The target is a plant protein, methylesterase 17-like isoform X1 from Pentapetalae, or possibly one domain of it. Our binder is a 63-residue miniprotein. Every structure and binding outcome here is computed; nothing has been measured.

Target sequence: MTITLSAHFVLIHGAGYGGWCWYKIRCLLESTGQKVSCPDLSCSGIDLTDVDTIRSFQDYNKPLDDILASLPEGEKVILVGHSAGGLSVTKAIQNFPDKIQVGVFIGAVMLRNGFQTEQDRKDGTPDLSVNSEVSNNVNPPPSAIYNKEDQRKISCQMSPLEDCTLAKMLQRTIPSGALSGAVFPEGKDSKSNNVPRVYIKTMHDNVFSRKQQDVMIKRWPPHDVYSIDSDHFPMFSNPSHLFGLLLRVAAKFECF

Starting binder: KKLSEEELDELKRTLRNLLRLFDRNFKKGTLSPETKEAFKNYIKDYIEEYKDELKDFDFDFLD

The predicted pose of the binder on its target:
């Protein structure tokens, strides 16, 4: 008989966002006694790192690596990645397989080797609708900013107006060079292959289309696939269903 | 709907785990109305989705 029905959820934001985007999901999960971590990746949310110093995906992803490296012995997490945060989940499965009970991809990039090939980039690049004011010099690395005028129509068309407004206020410059340079050399480690993966399809997603999500699923089939009636941001547009799906994943993979 | 014995066991075990979590939190009185409604509705949807597979499910384990 288990009396601690508590799992540790680690929730990873996408490009230009921050841990703040999980605020509704965090409230729901914590109210059921779950432990929740919503880190800011480098130069994201309230992390003060200058985007111009982020030269690699490893630099960008360091806050997650630090969390996983510091986990108490024997502790495993449910690692959840939204959008570009799927790159973080994939890297963690490869580098910390003993720390990940299950990896969850929500409308996310799910590429076994990251952006290793031209086909990877074709299949896995979201339509972020960013301004062309990206830095063109090779020092500092390339970056991009969201076109705020397009976001309601493209990314959060089903989300409460308040959440779309909050996103416009809080989103930050994207380290696009570091993200597009996310390449994960193929490892033959059987431990990584044994980590279950779950994909949650965002069914009305204009940023990472259903076709793109289906390509991710077909190329590297996960253990489970679920669907949610949402735009690109189910944590805003359908937080109650996303909450239920996350608890179902924890329950199925015995994370409690 | 041709679930293996293992898949059926996983489906029932998943439901038991969700119900135990809900019951504990309900008894502690820590669920907001919003969280209670969201959690309850998800469990109902899960049961409805698998109603044929769950028709002999024993709910008495919560006693």
């Amino acid at each position: 008989m288990t009396i601690t029905l508590s799992a540790h959820f680690v929730l990873i934001h996408g490009a230009g966002y921050g841990g703040w985007c999980w605020y509704k999901i965090r409230c729901l999960l914590e109210s059921t006694g779950q432990k929740v971590s919503c880190p800011d990746l480098s130069c994201s949310g309230i992390d003060l790192t200058d985007v111009d110093t982020i030269r690699s995906f490893q630099d960008y992803n360091k806050p997650l690596d630090d969390i996983l490296a510091s986990l108490p012995e024997g502790e495993k997490v449910i690692l959840v990645g939204h959008s570009a945060g799927g790159l973080s989940v994939t890297k963690a499965i490869q580098n910390f397989p003993d720390k990940i009970q299950v990896g969850v991809f929500i409308g996310a990039v799910m590429l076994r080797n990251g952006f290793q090939t031209e086909q990877d980039r074709k299949d896995g690049t979201p339509d972020l609708s960013v301004n062309s004011e990206v830095s063109n010099n090779v020092n500092p690395p390339p970056s991009a900013i969201y076109n705020k005028e397009d976001q309601r129509k493209i990314s959060c068309q089903m989300s409460p107006l308040e959440d779309c407004t909050l996103a416009k206020m809080l989103q930050r410059t994207i380290p696009s060079g570091a993200l597009s340079g996310a390449v994960f050399p193929e490892g033959k480690d059987s431990k990584s292959n044994n980590v279950p993966r779950v994909y949650i399809k965002t069914m009305h997603d204009n940023v990472f289309s259903r076709k793109q999500q289906d390509v991710m699923i077909k190329r590297w089939p996960p253990h489970d696939v679920y669907s949610i009636d949402s735009d690109h941001f189910p944590m805003f547009s359908n937080p109650s269903h996303l909450f239920g799906l996350l608890l179902r994943v924890a329950a199925k993979f015995e994370c409690f | 709907k041709k679930l293996s014995e293992e898949e059926l066991d996983e489906l029932k075990r998943t439901l038991r785990n969700l119900l135990r979590l809900f019951d504990r939190n309900f008894k502690k009185g820590t669920l907001s109305p919003e969280t209670k409604e969201a959690f309850k509705n998800y469990i109902k949807d899960y049961i409805e989705e698998y109603k044929d597979e769950l028709k002999d499910f024993d709910f008495d384990f919560l006693d």

The site spans two target helices and nearby loops. Leu28, Phe243, Leu247 and Ala251 offer a nonpolar surface, accompanied by polar Ser31 and Thr32 and positively charged Arg248 and Lys252. Each trial modifies the incumbent, the best design so far, and is judged against it.

Does Leu21→His with Thr35→Gln reduce the binder's hold on the target?

Prediction: Yes, the hold is greatly reduced. Binder Leu21 originally rests against target Leu5, Leu247 and Phe256, while Thr35 hydrogen-bonds to target Ser31. Histidine may be too polar or glutamine too long, but the variant has no reliable pose to check.

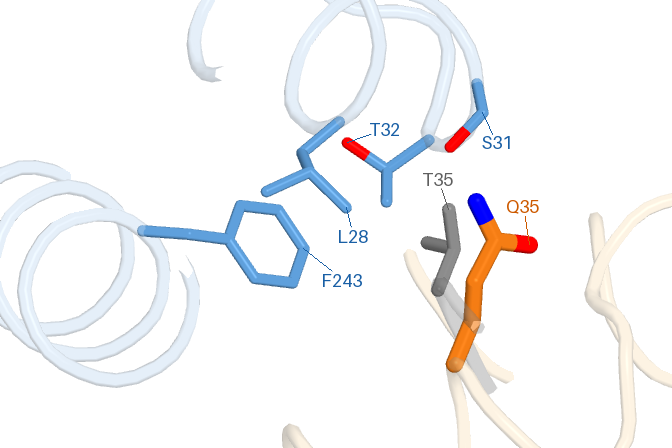
Thr35→Gln overlaid on the earlier pose, with the old side chain gray, the new orange, and target Leu28, Ser31, Thr32 and Phe243 blue. Here and below, any dashes link polar atoms that lie close in one sampled model; only those that persist from model to model count as bonds in the text.

Is the Leu31→Glu, Tyr42→Gln variant predicted to bind more strongly?

Prediction: No, it appears to bind far more weakly, with no convincing placement. In the incumbent, Leu31 touches target Thr32, and Tyr42 covers target His241, Gly244, Leu245 and Arg248. Two flexible polar replacements plausibly sacrifice packing.

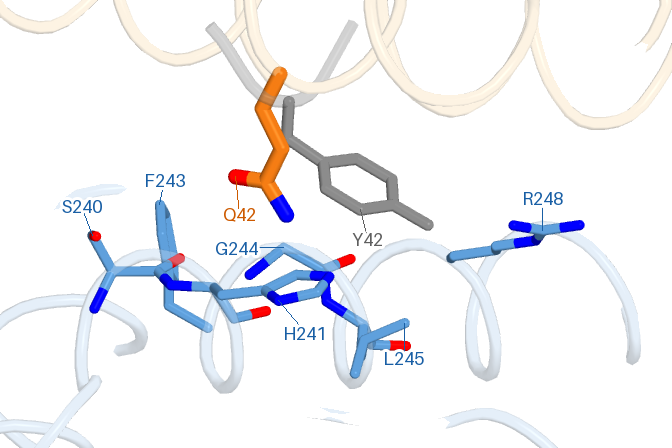
Tyr42→Gln overlaid on the earlier pose, near target His241, Gly244 and Arg248.

Is Leu31→Gln with Glu49→Lys expected to enhance or reduce affinity?

Prediction: Reduce it sharply. Binder Glu49 forms a salt bridge with target Arg248, which lysine could repel, and glutamine may lose Leu31's contact with target Thr32. The variant's pose is too uncertain to confirm either.

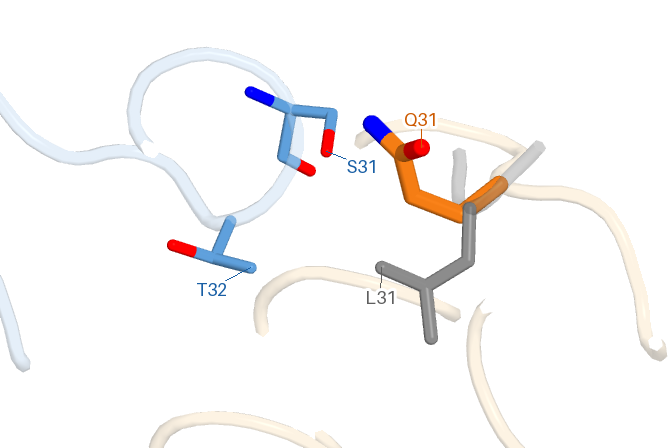
Leu31→Gln overlaid on the earlier pose, beside target Ser31 and Thr32.

Does Arg20→Gln with Phe39→Val loosen the binder's hold?

Prediction: Yes, severely, and no dependable pose emerges. Binder Arg20 only grazes target Leu5, whereas Phe39 presses against target Thr32, Phe243 and Leu247. Valine may be too short to fill that space.

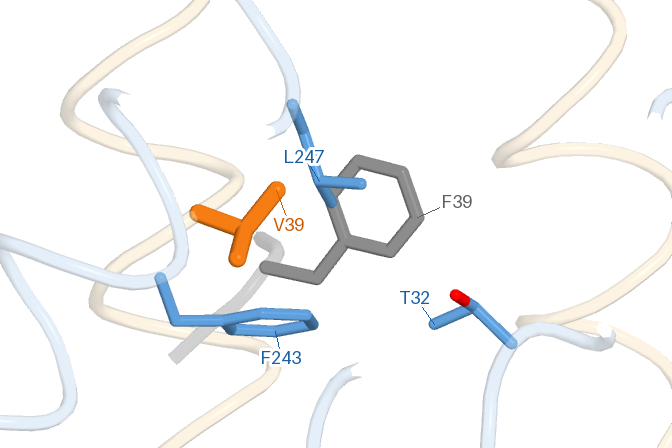
Phe39→Val beside target Thr32, Phe243 and Leu247.

Is the Arg20→Leu, Tyr42→Phe variant predicted to bind more tightly?

Prediction: No, it appears to bind more weakly. Binder position 20 still just brushes target Leu5. Phe42 keeps tyrosine's packing but, lacking the hydroxyl, loses the hydrogen bond to target Arg248, a likely contributor to the decline.

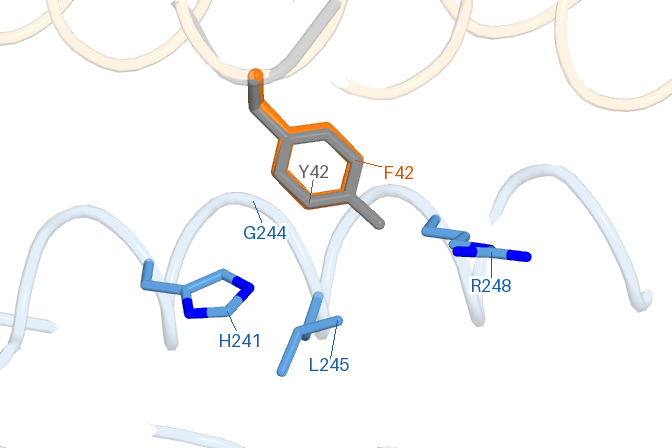
Tyr42→Phe against target His241, Gly244, Leu245 and Arg248.

Should we expect Arg13→His with Tyr50→Val to raise or lower affinity?

Prediction: Lower it substantially. Binder His13 touches target Glu254 without arginine's salt bridge, and Val50 loses tyrosine's hydrogen bond to target Arg248. New packing between binder Leu18 and that arginine apparently cannot compensate.

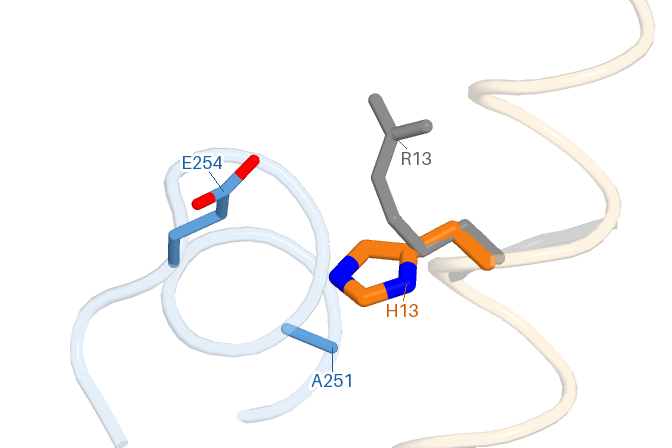
Arg13→His near target Ala251 and Glu254.

Does Leu18→Trp with Arg24→Trp weaken the binder's grip?

Prediction: Yes, drastically. The incumbent's Leu18 nestles against target Leu247 and Ala251, and its Arg24 hydrogen-bonds to the backbone of target Leu5. Bulky rings could crowd the first site and disrupt the second, though the variant cannot be placed reliably.

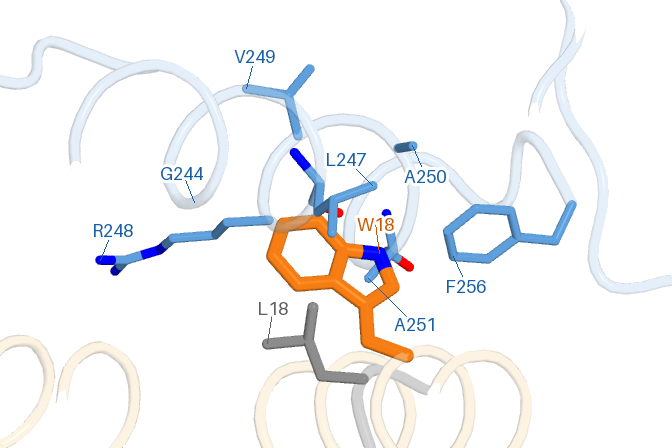
Leu18→Trp overlaid on the earlier pose, near target Leu247, Arg248 and Ala251.

Is the Glu10→Gln, Leu18→Asp variant predicted to bind more strongly?

Prediction: No, it appears far weaker, and its position is unresolved. Binder Glu10 has only a glancing contact with target Lys252. The likelier problem is Asp18, which puts a charge where leucine meets nonpolar target Leu247 and Ala251.

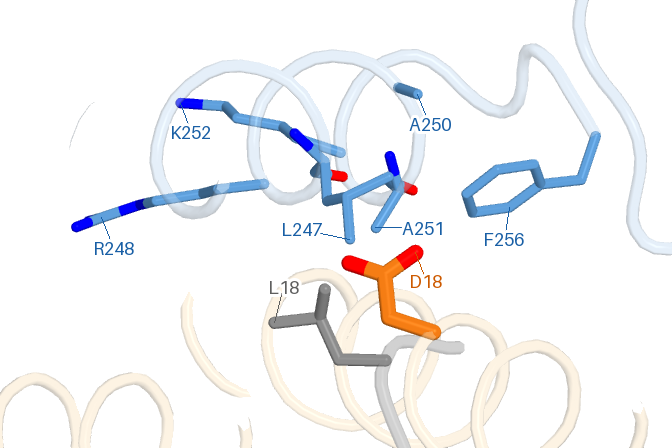
Leu18→Asp overlaid on the earlier pose, near target Leu247, Ala251 and Lys252.

Is Leu21→Ser with Tyr50→Lys expected to enhance or reduce affinity?

Prediction: Reduce it greatly. Serine probably cannot cover Leu21's hydrophobic patch on the target, and lysine puts a positive charge where binder Tyr50 hydrogen-bonds to target Arg248. No trustworthy pose shows what happens instead.

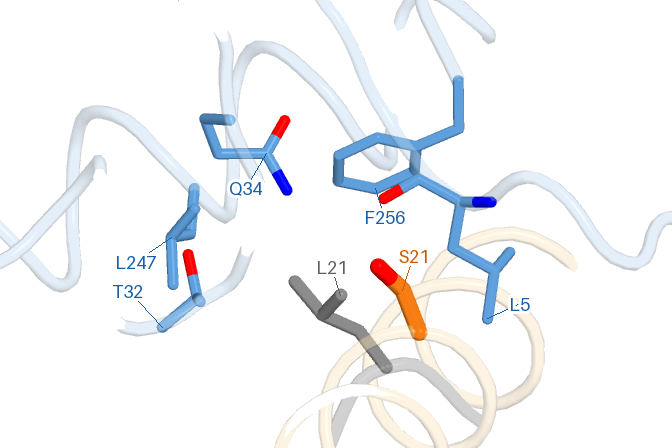
Leu21→Ser overlaid on the earlier pose, near target Leu5, Leu247 and Phe256.

Does Leu21→Tyr with Tyr42→Thr reduce the binder's hold?

Prediction: Yes, the hold is reduced. Binder Tyr21 gains hydrogen bonds to target Thr32 and Gln34 but leaves Leu5 and Leu247. The smaller Thr42 loses target His241, Leu245 and the hydrogen bond to Arg248. The new polar contacts seem not to repay those losses.

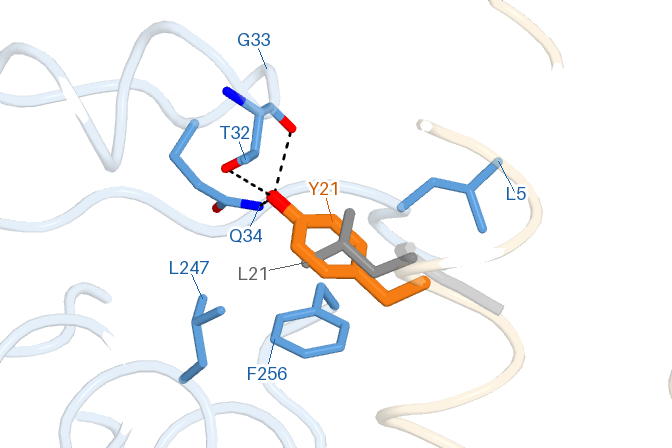
Leu21→Tyr among target Thr32, Gln34, Leu247 and Phe256.

Is the Thr35→Val, Tyr42→Trp variant predicted to bind more tightly?

Prediction: No, it appears to bind much more weakly. Both binder hydroxyls disappear, along with their hydrogen bonds to target Ser31 and Arg248. Despite its size, Trp42 also loses target His241 and Leu245, suggesting that fit matters more than bulk.

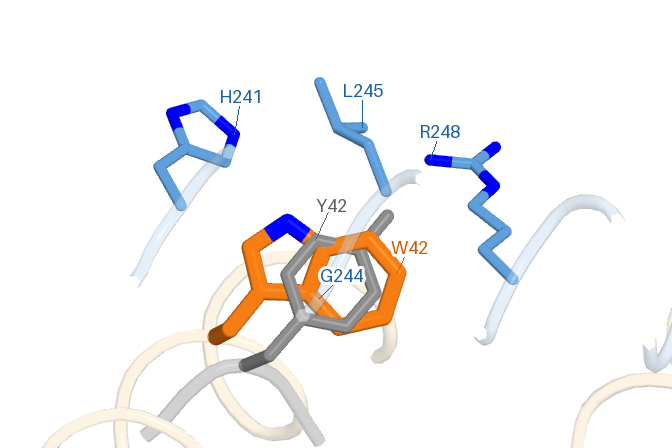
Tyr42→Trp with target His241, Gly244, Leu245 and Arg248.

Should we expect Thr35→Leu with Phe39→Gln to raise or lower affinity?

Prediction: Lower it steeply, leaving no credible pose. Leucine cannot reproduce binder Thr35's hydrogen bond to target Ser31, and glutamine brings a polar amide to target Phe243 and Leu247. Either mismatch could be responsible.

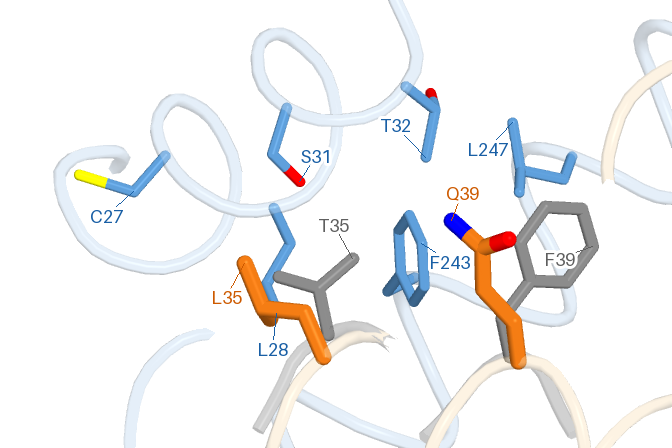
Thr35→Leu and Phe39→Gln overlaid on the earlier pose, near target Ser31, Phe243 and Leu247.

Does Arg20→Phe with Tyr42→Gln loosen the binder's grip?

Prediction: Yes, greatly. Binder Phe20 gains packing against target Ile3 and Leu5, and Gln42 hydrogen-bonds to target His241 and Arg248, so the local contacts explain little. The cost may lie in the missing tyrosine ring, or in binder Leu18 and Thr35 losing target Leu247 and Ser31, respectively.

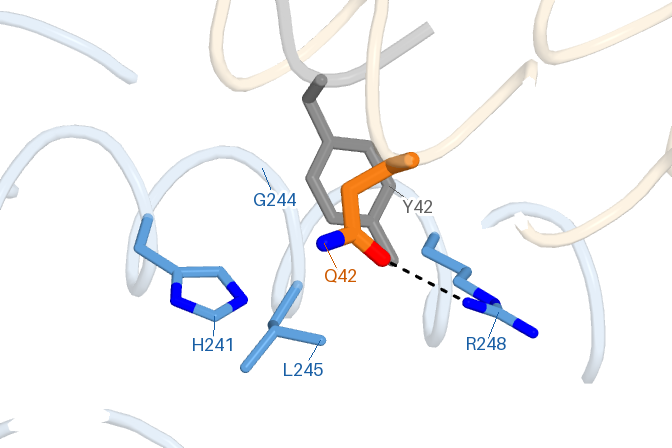
Tyr42→Gln with target His241, Gly244, Leu245 and Arg248.

Is the Leu31→Tyr, Tyr42→Arg variant predicted to bind more strongly?

Prediction: No, it appears far weaker and finds no clear docking position. Arginine may repel target Arg248, the hydrogen-bond partner of binder Tyr42, while a ring replacing Leu31 may fit poorly against target Thr32.

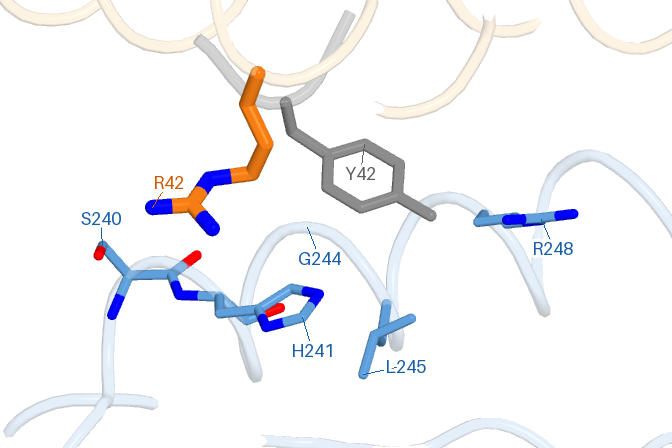
Tyr42→Arg overlaid on the earlier pose, near target His241 and Arg248.

Is Asn17→Lys with Phe39→Leu expected to enhance or reduce affinity?

Prediction: Enhance it. Binder Lys17 still touches target Ala251 but shifts its hydrogen bond from that residue's backbone to Phe256's. Leu39 gives up target Thr32, which binder Leu21 picks up, and keeps target Phe243 and Leu247. Lysine's reach or leucine's hydrophobic fit could explain the gain. Both substitutions carry forward, and this variant replaces the starting design as the incumbent.

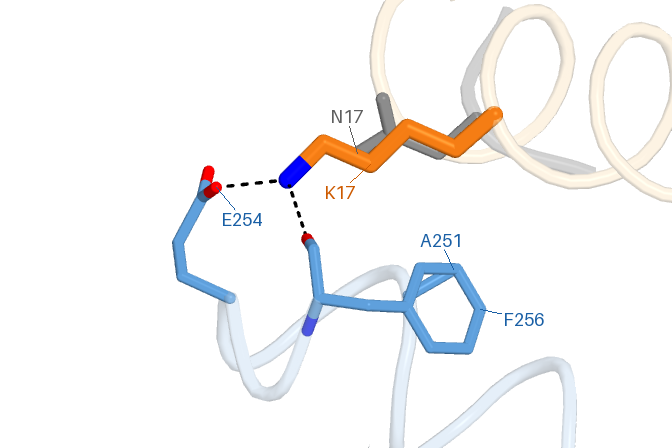
Asn17→Lys near target Ala251, Glu254 and Phe256.

Does Leu3→Tyr with Leu31→Met reduce the binder's hold?

Prediction: No, the hold becomes firmer. Binder position 3 makes no lasting target contact before or after, and Met31 merely skims target Ser31 and Thr32, so these contacts do not explain the gain. Elsewhere, binder Tyr50 regains a hydrogen bond to target Arg248 lost in the previous trial, while binder Thr14 loses its packing, hinting at a small rearrangement. Both substitutions are kept.

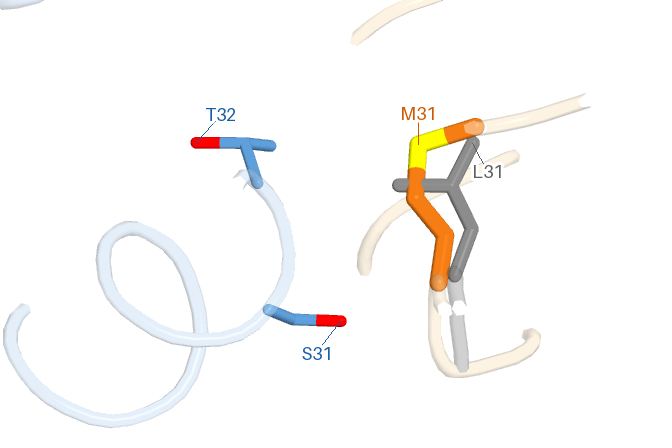
Leu31→Met beside target Ser31 and Thr32.

The best design combines Leu3→Tyr, Asn17→Lys, Leu31→Met and Phe39→Leu. It is predicted to bind far better than the start, with a confidently modelled interface.

Final binder: KKYSEEELDELKRTLRKLLRLFDRNFKKGTMSPETKEALKNYIKDYIEEYKDELKDFDFDFLD

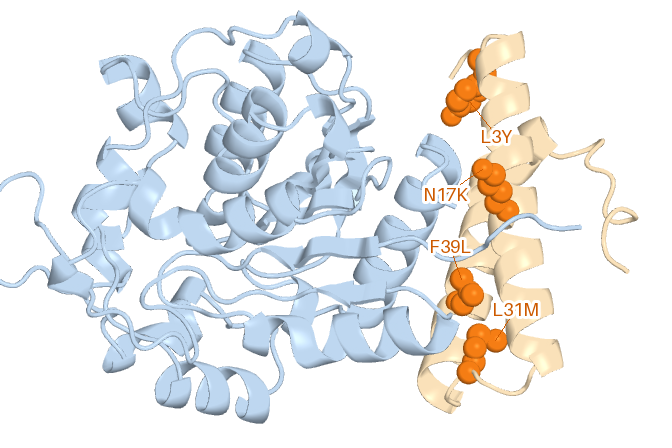
The final complex, with the target pale blue, the binder pale orange and the changed side chains as orange spheres.

For this target, the predictions favor a hydrophobic core of moderately sized side chains: binder leucines 18, 21 and 39 all meet target Leu247. Around them, they favor hydroxyls at binder Thr35, facing target Ser31, and at Tyr42 and Tyr50, facing target Arg248. Binder Lys17, Arg24 and Asn25 add hydrogen bonds to the target backbone, and Glu10 pairs with target Lys252.

Because substitutions come in pairs, lessons about single positions remain inferences. Still, the predictions argue against polar residues or oversized rings in the core, valine at binder position 39, and positive charge near target Arg248. They also favor leaving binder Tyr42 alone, since every variant replacing it fares worse.